Side-chain swaps in a minibinder against a YbjN domain-containing protein

The target was a YbjN domain-containing protein from Xanthomonadaceae.

Target sequence: MKKYVTGMMAACLLGCMAGTTFAGEPDAAVGRLLDSLEYKYEVDDDGDYRMVFDMEDARTQLVFVRSSVETYGSHRIREIWSPGYKSSGPQLPALVANRLLEDSNDSKLGSWVKQGDMAMFVVKIDADAKAEVLSDAIDAAIKSADAIELELTAKDEY

Starting binder sequence: QSSSSLASELLEELRKGLKKAKMLTPEKVKELAKSEEGRKVLEKYAKMQEKMEKGGEFFKSIKRR

Predicted structure:
């Protein structure tokens, strides 16, 4: 069942459908980029690309690349997410939240985002970016998230 | 192939990330276990494998919100 076969409305939405994936469908272009980087990944049920990388000092880090593309005006945005902190309740402690805002200010690529009880480091790149740009975004995300997890918790959960 | 050489090869592969597990044969595990370097790499491999598995459920939970 091909999701891209559409009637008259598709003519008005051709730009929106080019390079857009639907929920649950992996974006094959991401997979080809990761394959070209020789990165090892698993595809989630939601179509997103999950990876675990070796970090320094016997540490490791989770990261994923979302298949869905976000749009804002002329921008088509690919998001890379790496988790760094989970609070025990629904709010981040104020000290943690302020530290994450400061770390975001110091970050050259990406920033911290609160998602419920999670702090997630998020990098946003052009959805049509090539492998080098994608690999830099992944690198930025895993390094920032791992460093904050180490600083705030001394654990290696993510 | 020596334990140290095998450990170096595995470590280099891990720098490209971890796919869902299955690459180590019992023979490779026995060879790696002969050196402290090899045992450390085995420990890292096992840790990464566990995180990959747990990470699948973690990301589903986040995205389903």
């Amino acid at each position: 069942m091909k999701k891209y076969v559409t009637g008259m409305m598709a003519a008005c939405l051709l730009g929106c459908m080019a390079g857009t994936t639907f929920a649950g469908e992996p974006d094959a272009a991401v997979g080809r980029l990761l394959d070209s980087l020789e990165y090892k990944y698993e595809v989630d049920d939601d179509g997103d690309y999950r990876m675990v990388f070796d970090m320094e000092d016997a540490r490791t880090q989770l990261v994923f690349v979302r298949s869905s593309v976000e749009t804002y005006g002329s921008h088509r945005i690919r998001e890379i997410w790496s988790p760094g902190y989970k609070s025990s309740g629904p709010q981040l402690p104020a000290l943690v939240a302020n530290r994450l805002l400061e770390d975001s200010n110091d970050s050259k690529l990406g920033s911290w985002v609160k998602q419920g009880d999670m702090a997630m480091f998020v990098v946003k790149i052009d959805a049509d970016a090539k492998a080098e740009v994608l690999s830099d975004a992944i690198d930025a995300a895993i390094k920032s998230a791992d460093a904050i997890e180490l600083e705030l918790t001394a654990k290696d959960e993510y | 192939q020596s334990s140290s050489s095998l450990a170096s090869e595995l470590l280099e592969e891990l720098r490209k990330g971890l796919k869902k597990a299955k690459m180590l044969t019992p023979e490779k595990v026995k060879e790696l276990a002969k050196s402290e370097e090899g045992r450390k790499v085995l420990e890292k491999y096992a840790k990464m494998q566990e995180k990959m598995e747990k990470g699948g459920e973690f990301f589903k939970s986040i995205k389903r919100r």

Every structure and every effect on binding described here came from computation, and none was measured in an experiment.

1. The first variant was Leu14Tyr/Lys20Tyr. In the starting binder, Leu14 in helix 1 grazed the target's Asp54, while Lys20, in a loop, rested against the target's Glu42 and hydrogen-bonded to it through the backbone. The predicted effect was unfavorable for binding. The variant could not be placed on the target with confidence, so there were no contacts to explain the loss, and the starting design stayed.

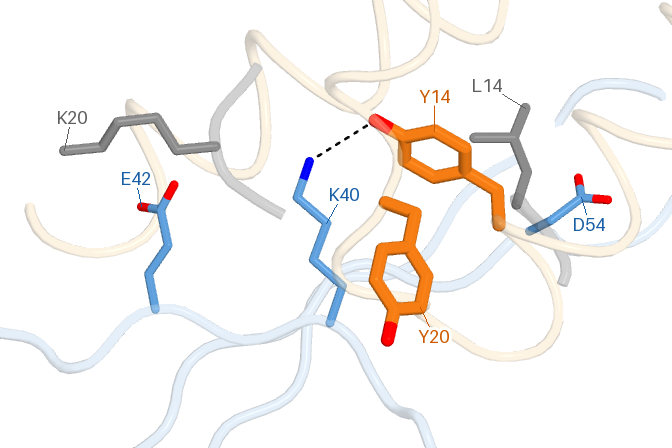
Leu14Tyr/Lys20Tyr, with old side chains in gray, new ones in orange, and the target's Lys40, Glu42 and Asp54 in blue. Here and below, any dashes link polar atoms that lie close in one sampled model; the text goes by what most predictions agree on, which may be fewer bonds.

2. Next came Lys51Arg/Arg65Glu. Lys51, in helix 3, lay against the target's Val52, Thr60, Leu62 and Tyr158, hydrogen-bonded to Thr60 and Asp156, and formed a salt bridge with Asp156. The binder's Arg65 had no steady partner. With these swaps made, the binder was predicted to bind far worse, and both were dropped. No reliable pose emerged. Disturbing the lysine's network was a plausible cause, although the charge reversal at the tail could have contributed.

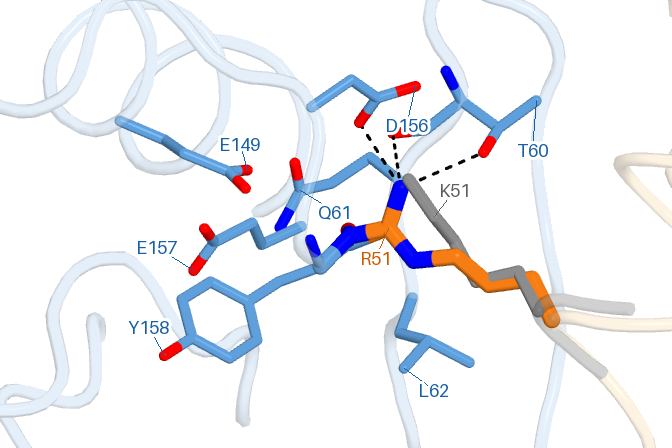
Lys51Arg beside the target's Thr60, Leu62, Asp156 and Tyr158.

3. Leu18Phe/Ile62Leu changed two loop residues. Leu18 shared a backbone hydrogen bond with the target's Val52, and Ile62 leaned on the target's Trp81. In the prediction, the pair seemed about inconsequential for binding, and it was not kept. Phe18 retained the bond, which needs no particular side chain, and Leu62 moved to the target's Met118, perhaps trading one nonpolar contact for an equivalent one.

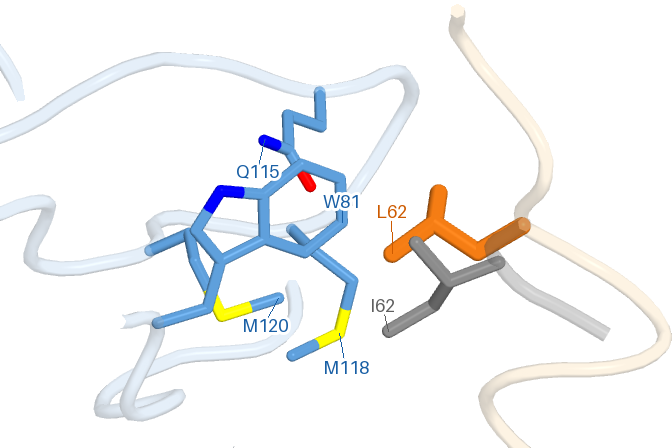
Ile62Leu with the target's Trp81, Gln115, Met118 and Met120.

4. In Arg15Lys/Phe59Trp, the old arginine in helix 1 only brushed the target's Phe53 and Asp54, while the phenylalanine in helix 3 sat on the target's Leu62, Phe64 and Pro83. This variant was expected to bind more tightly, and it became the best design so far. Lys15 remained peripheral. Trp59 lay against the target's Asp44, Asp48, Phe64 and Trp81 and hydrogen-bonded to Asp48. An indole offers both a broad ring and an NH donor, which probably suited this aromatic and acidic patch, though this variant alone could not divide the credit.

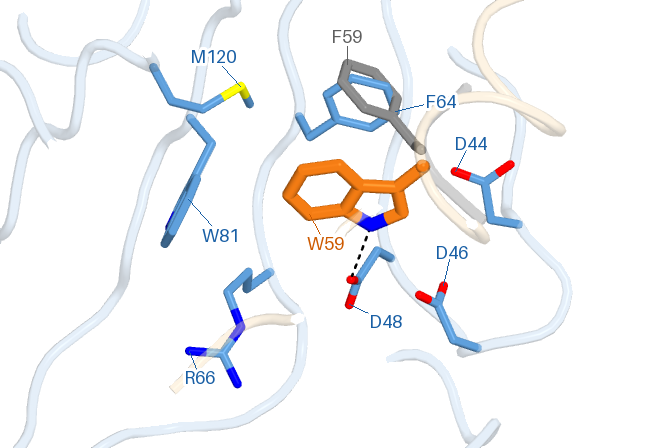
Phe59Trp among the target's Asp44, Asp48, Phe64 and Trp81.

5. Lys22Glu/Phe58Met paired a loop residue lacking any lasting target contact with a helix 3 residue that covered the target's Phe64, Pro83, Met118, Met120 and Tyr158. Once the binder acquired both swaps, the complex was predicted to be more stable, and both were carried forward. Glu22 found no partner either. Met58 kept the same neighbors except Met120, which the binder's Trp59 picked up, and the binder's Lys51 reached the target's Glu157. Flexible methionine may have let nearby side chains settle, but an effect of the charge reversal could not be excluded.

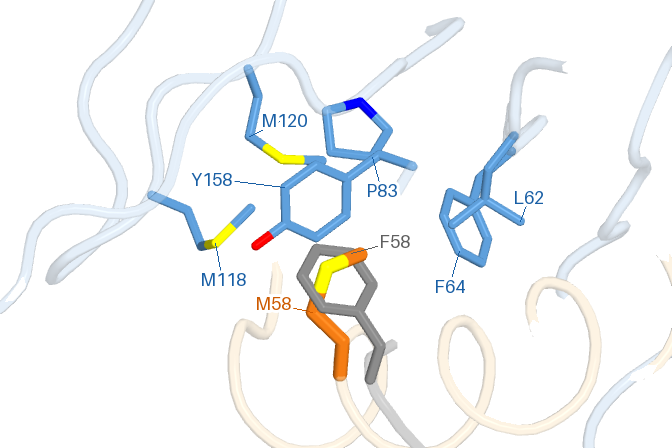
Phe58Met with the target's Phe64, Pro83, Met118, Met120 and Tyr158.

6. Lys15Ile/Lys16Leu made two helix 1 positions nonpolar. Lys15 skimmed the target's Phe53 and Asp54, whereas Lys16 had a salt bridge to the target's Glu38 and a backbone hydrogen bond with its Lys40. The computed effect was unfavorable for binding, and the pair was discarded. The pose shifted, leaving Ile15 without a steady contact and Leu16 just within reach of Lys40. Leucine cannot pair with a carboxylate, so the lost salt bridge was a likely contributor.

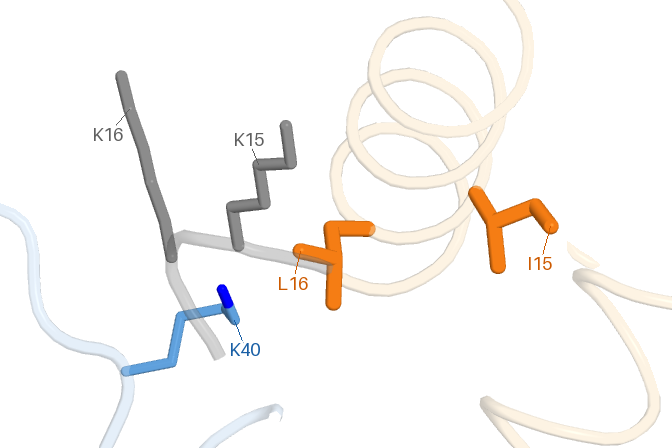
Lys15Ile/Lys16Leu near the target's Lys40, with the old binder laid onto the new pose.

7. Lys19Asp/Met52Ala followed. Loop residue Lys19 rested on the target's Lys40, and Met52 in helix 3 stretched across the target's Glu42, Arg50, Met51 and Val52. With these swaps, the binder was predicted to bind worse, so neither was kept. Asp19 still met Lys40, but Ala52 retained only a backbone hydrogen bond to Arg50. Alanine was probably too short to cover that surface, although its effect was not isolated.

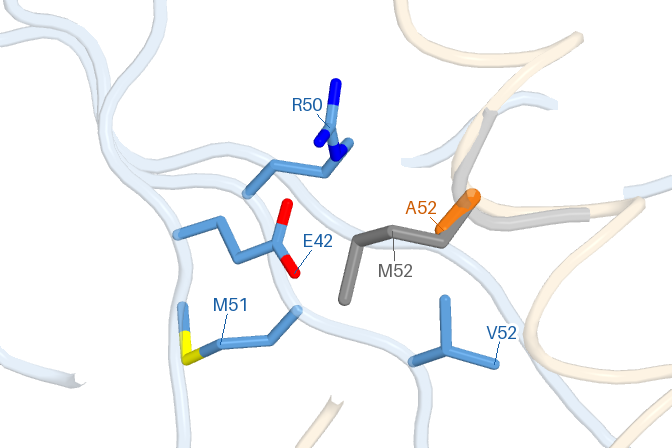
Met52Ala against the target's Glu42, Arg50, Met51 and Val52.

8. Lys51Arg was then made alone. The lysine lay among the target's Val52, Leu62, Glu157 and Tyr158, bonding to Thr60 and Asp156. Placed in the best design so far, the swap seemed unfavorable to predicted binding and was set aside. Arginine preserved the packing and the Asp156 salt bridge, but exchanged a hydrogen bond to the backbone of Thr60 for one to that of Glu157. Positive charge was apparently not enough, and the compact lysine tip may have fitted better than a flat guanidinium.

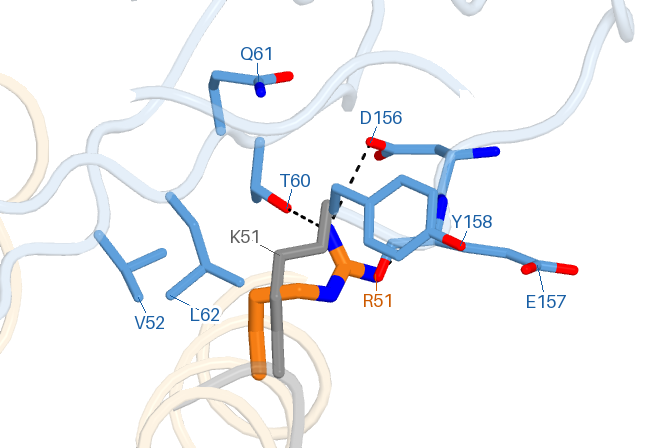
Lys51Arg with the target's Val52, Thr60, Asp156, Glu157 and Tyr158.

9. In Lys15Gln/Met52Tyr, the lysine had been at the edge of the target's Phe53 and Asp54, and the methionine on its Glu42, Arg50, Met51 and Val52. The variant was expected to bind far more weakly and was not adopted. Gln15 stayed marginal, while Tyr52 kept the methionine's contacts and added a hydrogen bond to the backbone of the target's Lys40. The backbone bond between binder Leu14 and target Asp54 disappeared. The rigid ring may have strained the fit, but the contacts did not explain so large a loss.

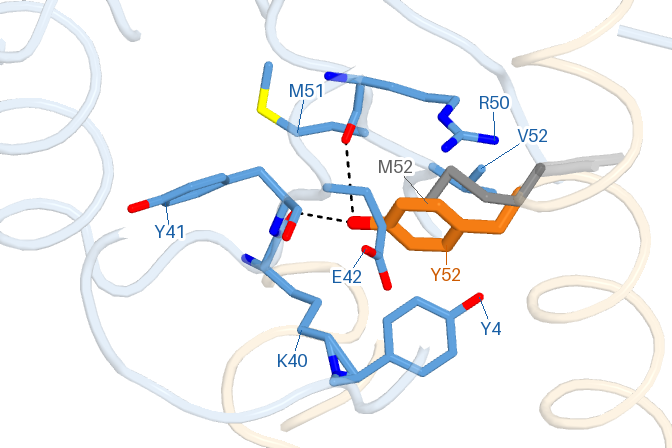
Met52Tyr beside the target's Lys40, Glu42, Arg50, Met51 and Val52.

10. Gly17Asp/Lys51Asn altered a loop glycine lying lightly against the target's Lys40, Val52 and Phe53, along with the lysine that linked the target's Thr60 and Asp156. With both swaps acquired, the modelled complex was far less stable, and they were dropped. No trustworthy pose was found. Asparagine is short and uncharged and presumably could not rebuild the lysine's network, while aspartate might also have distorted the loop.

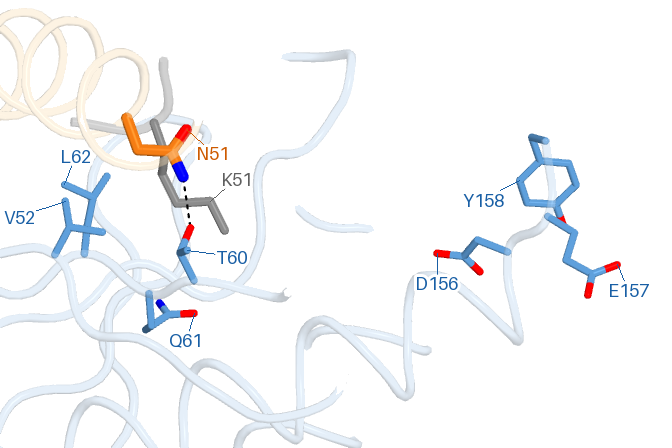
Lys51Asn with the target's Val52, Thr60, Leu62, Asp156 and Tyr158.

11. Trp59Phe restored the original residue at one position. The tryptophan touched the target's Asp48, Phe64, Arg66, Trp81 and Met120 and hydrogen-bonded to Asp48. The predicted effect was strongly unfavorable for binding, so tryptophan stayed. Phenylalanine kept most of those neighbors but lost Met120 and the hydrogen bond. This single swap showed that position 59 mattered in itself, probably through the indole's size and NH group.

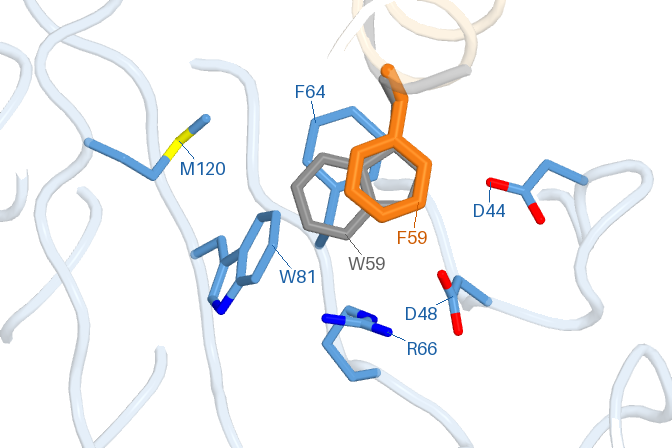
Trp59Phe among the target's Asp48, Phe64, Arg66, Trp81 and Met120.

12. Gly55Ser added a small polar side chain in helix 3, where glycine scarcely reached the target's Arg50, Leu62 and Phe64. With this swap, the binder was predicted to bind worse, and glycine was retained. Serine hydrogen-bonded to Arg50 and pressed on Leu62 and Phe64, but contacts rearranged elsewhere, and binder Met58 left target Met118. A hydroxyl beside nonpolar residues may have cost more than its new bond returned.

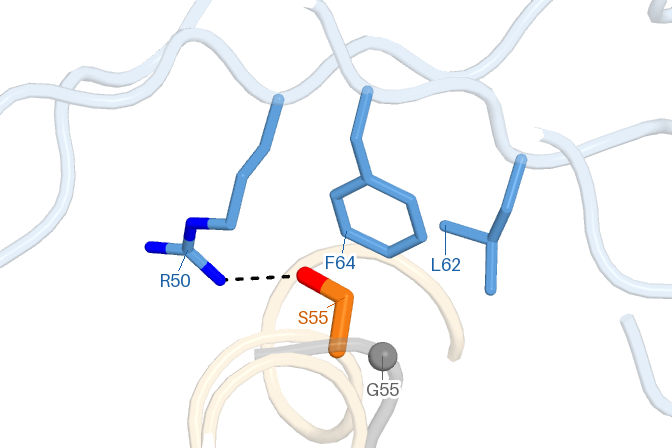
Gly55Ser facing the target's Arg50, Leu62 and Phe64.

13. Lys19Pro replaced the loop lysine that lay against the target's Lys40. In the computation, the swap seemed favorable to binding, and this became the best design so far. Proline hardly met Lys40 and no contacts were gained, so packing did not explain the result. It may have stiffened the loop in a useful shape or relieved repulsion between the two lysines.

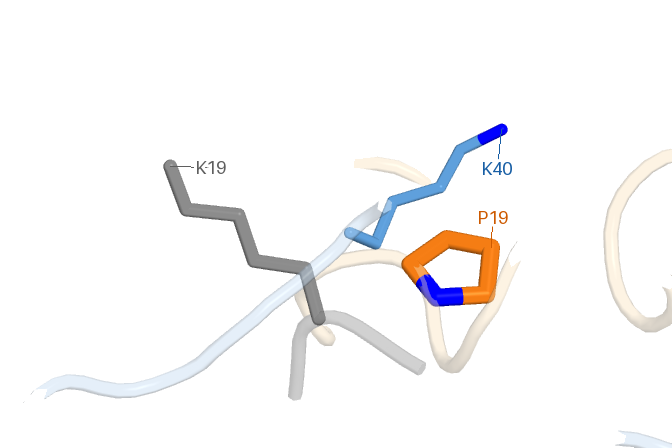
Lys19Pro next to the target's Lys40.

14. Gly17Ile/Leu18Gln changed the same loop. Both old residues lightly touched the target's Lys40 and Val52, and the glycine also its Phe53. The variant was expected to bind far more weakly than the best design so far and was discarded. Ile17 had no steady partner, and Gln18 only grazed Lys40. Binder Leu14 lost its backbone bond with target Asp54, and binder Lys16 its salt bridge with target Glu38. A branched residue replacing glycine may have reshaped the loop, though the swaps were not separated.

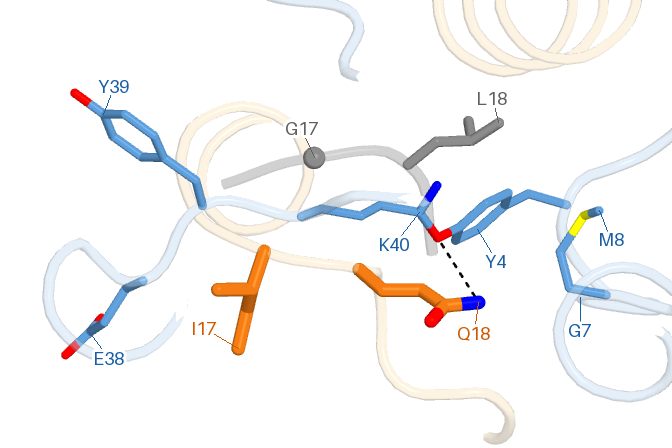
Gly17Ile/Leu18Gln near the target's Glu38, Tyr39 and Lys40, with the old binder laid onto the new pose.

15. Met58Asn put an amide where methionine nestled among the target's Phe64, Pro83, Met118 and Tyr158. With this swap in place, the complex was predicted to be far less stable, so methionine stayed. Asn58 made no lasting contact, the pose shifted, and binder Trp59 lost its hydrogen bond to target Asp48. New salt bridges from binder Lys60 to target Asp44 and Asp46, replacing one to Asp45, did not compensate. The patch most likely needed a sizeable nonpolar side chain.

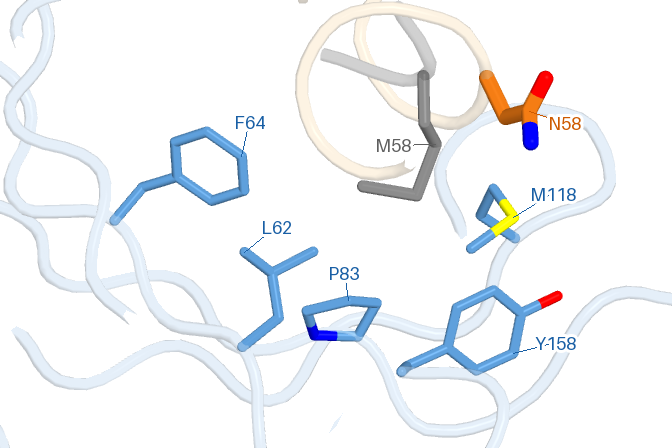
Met58Asn with the target's Phe64, Pro83, Met118 and Tyr158.

16. Pro19Arg/Trp59Phe replaced the proline that skimmed the target's Lys40 and the tryptophan bonded to its Asp48. The computed effect was strongly unfavorable for binding, and neither swap was kept. Arg19 lay against Lys40, bringing like charges together again, while Phe59 lacked the hydrogen bond and the contact with the target's Met120. Both changes could have contributed.

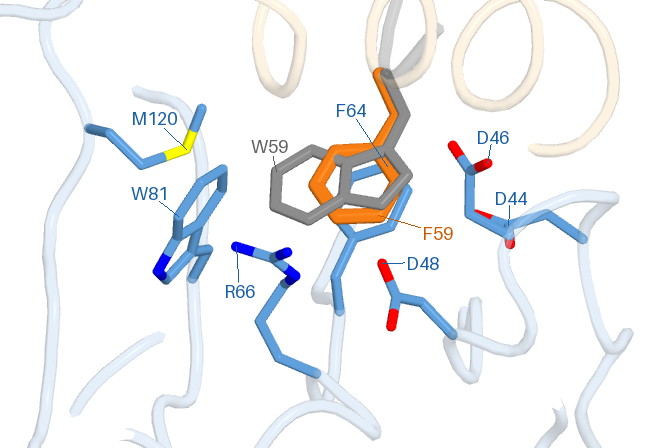
Trp59Phe beside the target's Asp48, Phe64, Arg66, Trp81 and Met120.

17. Lys15Arg/Trp59Phe returned two positions to their starting residues. Lys15 had brushed the target's Phe53 and Asp54, and Trp59 had occupied the site around the target's Asp48, Phe64 and Trp81. With both swaps made, the binder was predicted to bind worse, and they were dropped. Arg15 was as peripheral as the lysine. Phe59 sat on the target's Phe64, Trp81, Pro83 and Met120, away from Asp48. Since the Met120 contact survived here, the missing hydrogen bond looked like the more consistent explanation.

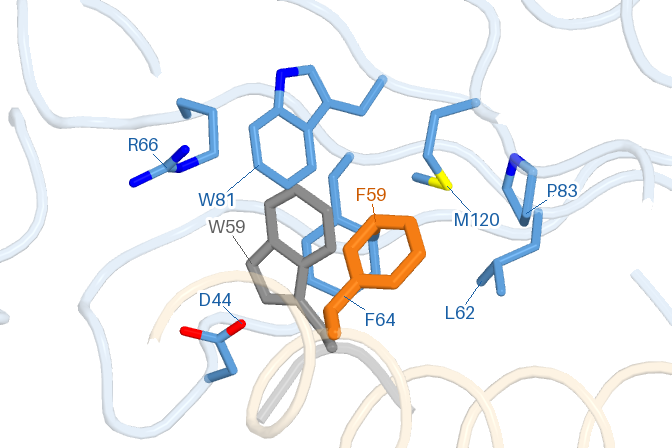
Trp59Phe with the target's Phe64, Trp81, Pro83 and Met120.

18. Trp59Phe was tried alone again, now in the binder carrying Pro19. Tryptophan still contacted the target's Asp48, Phe64, Arg66, Trp81 and Met120. The swap seemed unfavorable to modelled binding and was not adopted. Phenylalanine settled on the target's Leu62, Phe64 and Pro83, as in the starting design. Its position and the size of the penalty differed among variants, but it could never donate the hydrogen bond that probably held tryptophan in place.

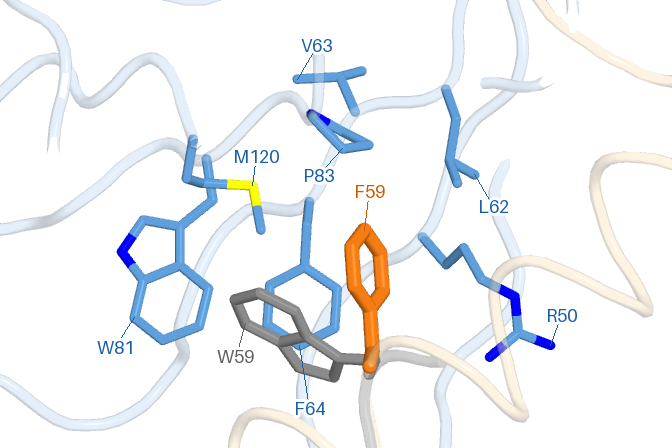
Trp59Phe near the target's Leu62, Phe64, Trp81 and Pro83.

19. Gly55Ala added a methyl group where glycine lay just within reach of the target's Arg50, Leu62 and Phe64. The variant was expected to bind about as tightly as the best design so far, which stayed unchanged. Alanine rested on Leu62 and Phe64, while binder Met52 lost its backbone bond to target Arg50 and binder Met48 left target Asp54. Gains and losses may have cancelled, with a methyl apparently easier to accommodate than serine's polar side chain.

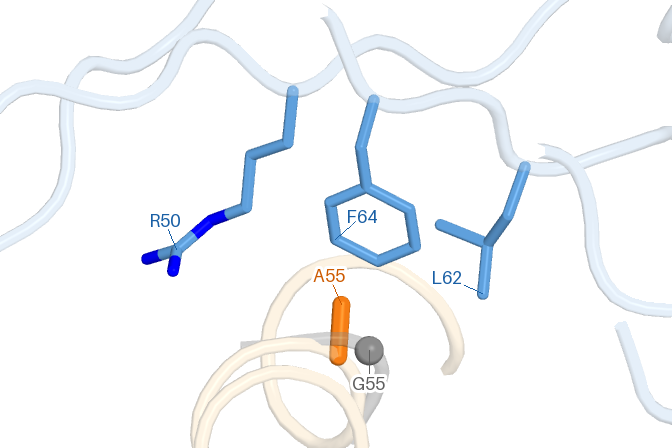
Gly55Ala facing the target's Arg50, Leu62 and Phe64.

The best design overall carried Arg15Lys/Lys19Pro/Lys22Glu/Phe58Met/Phe59Trp. It was predicted to bind far better than the starting design, and its interface was modelled with confidence.

Final binder sequence: QSSSSLASELLEELKKGLPKAEMLTPEKVKELAKSEEGRKVLEKYAKMQEKMEKGGEMWKSIKRR

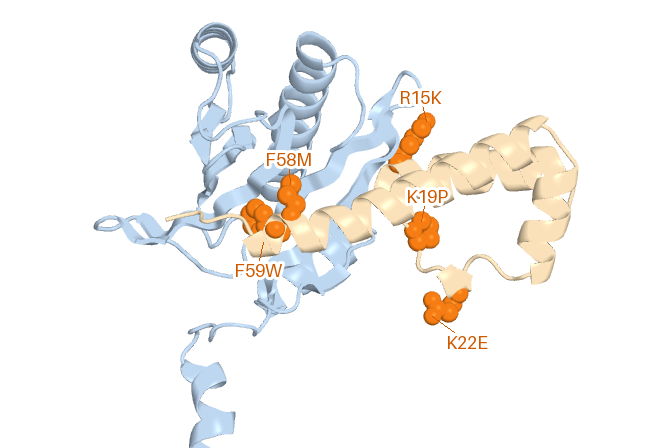
The whole final complex, with the target in pale blue, the binder in pale orange, and the side chains that differ from the start as orange spheres.

The predictions favored a binder anchored by helix 3. They preferred lysine at position 51, bonded to the target's Thr60 and Asp156, and tryptophan at 59, lying on the target's Phe64 and Trp81 while hydrogen-bonding to its Asp48. Position 58 called for a nonpolar residue such as methionine against the target's Phe64, Pro83, Met118 and Tyr158. Methionine also appeared best at 52, though only paired swaps tested it, and glycine or alanine suited 55. Outside that helix, the predictions favored proline at 19 and, on evidence from paired swaps, glycine at 17 and a lysine at 16 facing the target's Glu38.

The swaps to avoid, by these predictions, were arginine at 51, serine at 55, asparagine at 58 and phenylalanine at 59. With less certainty, so were alanine or tyrosine at 52 and aspartate or isoleucine at 17. An added hydrogen bond or salt bridge was no guarantee of better predicted binding, and seemed to help only when the side chain also fitted the surface around it.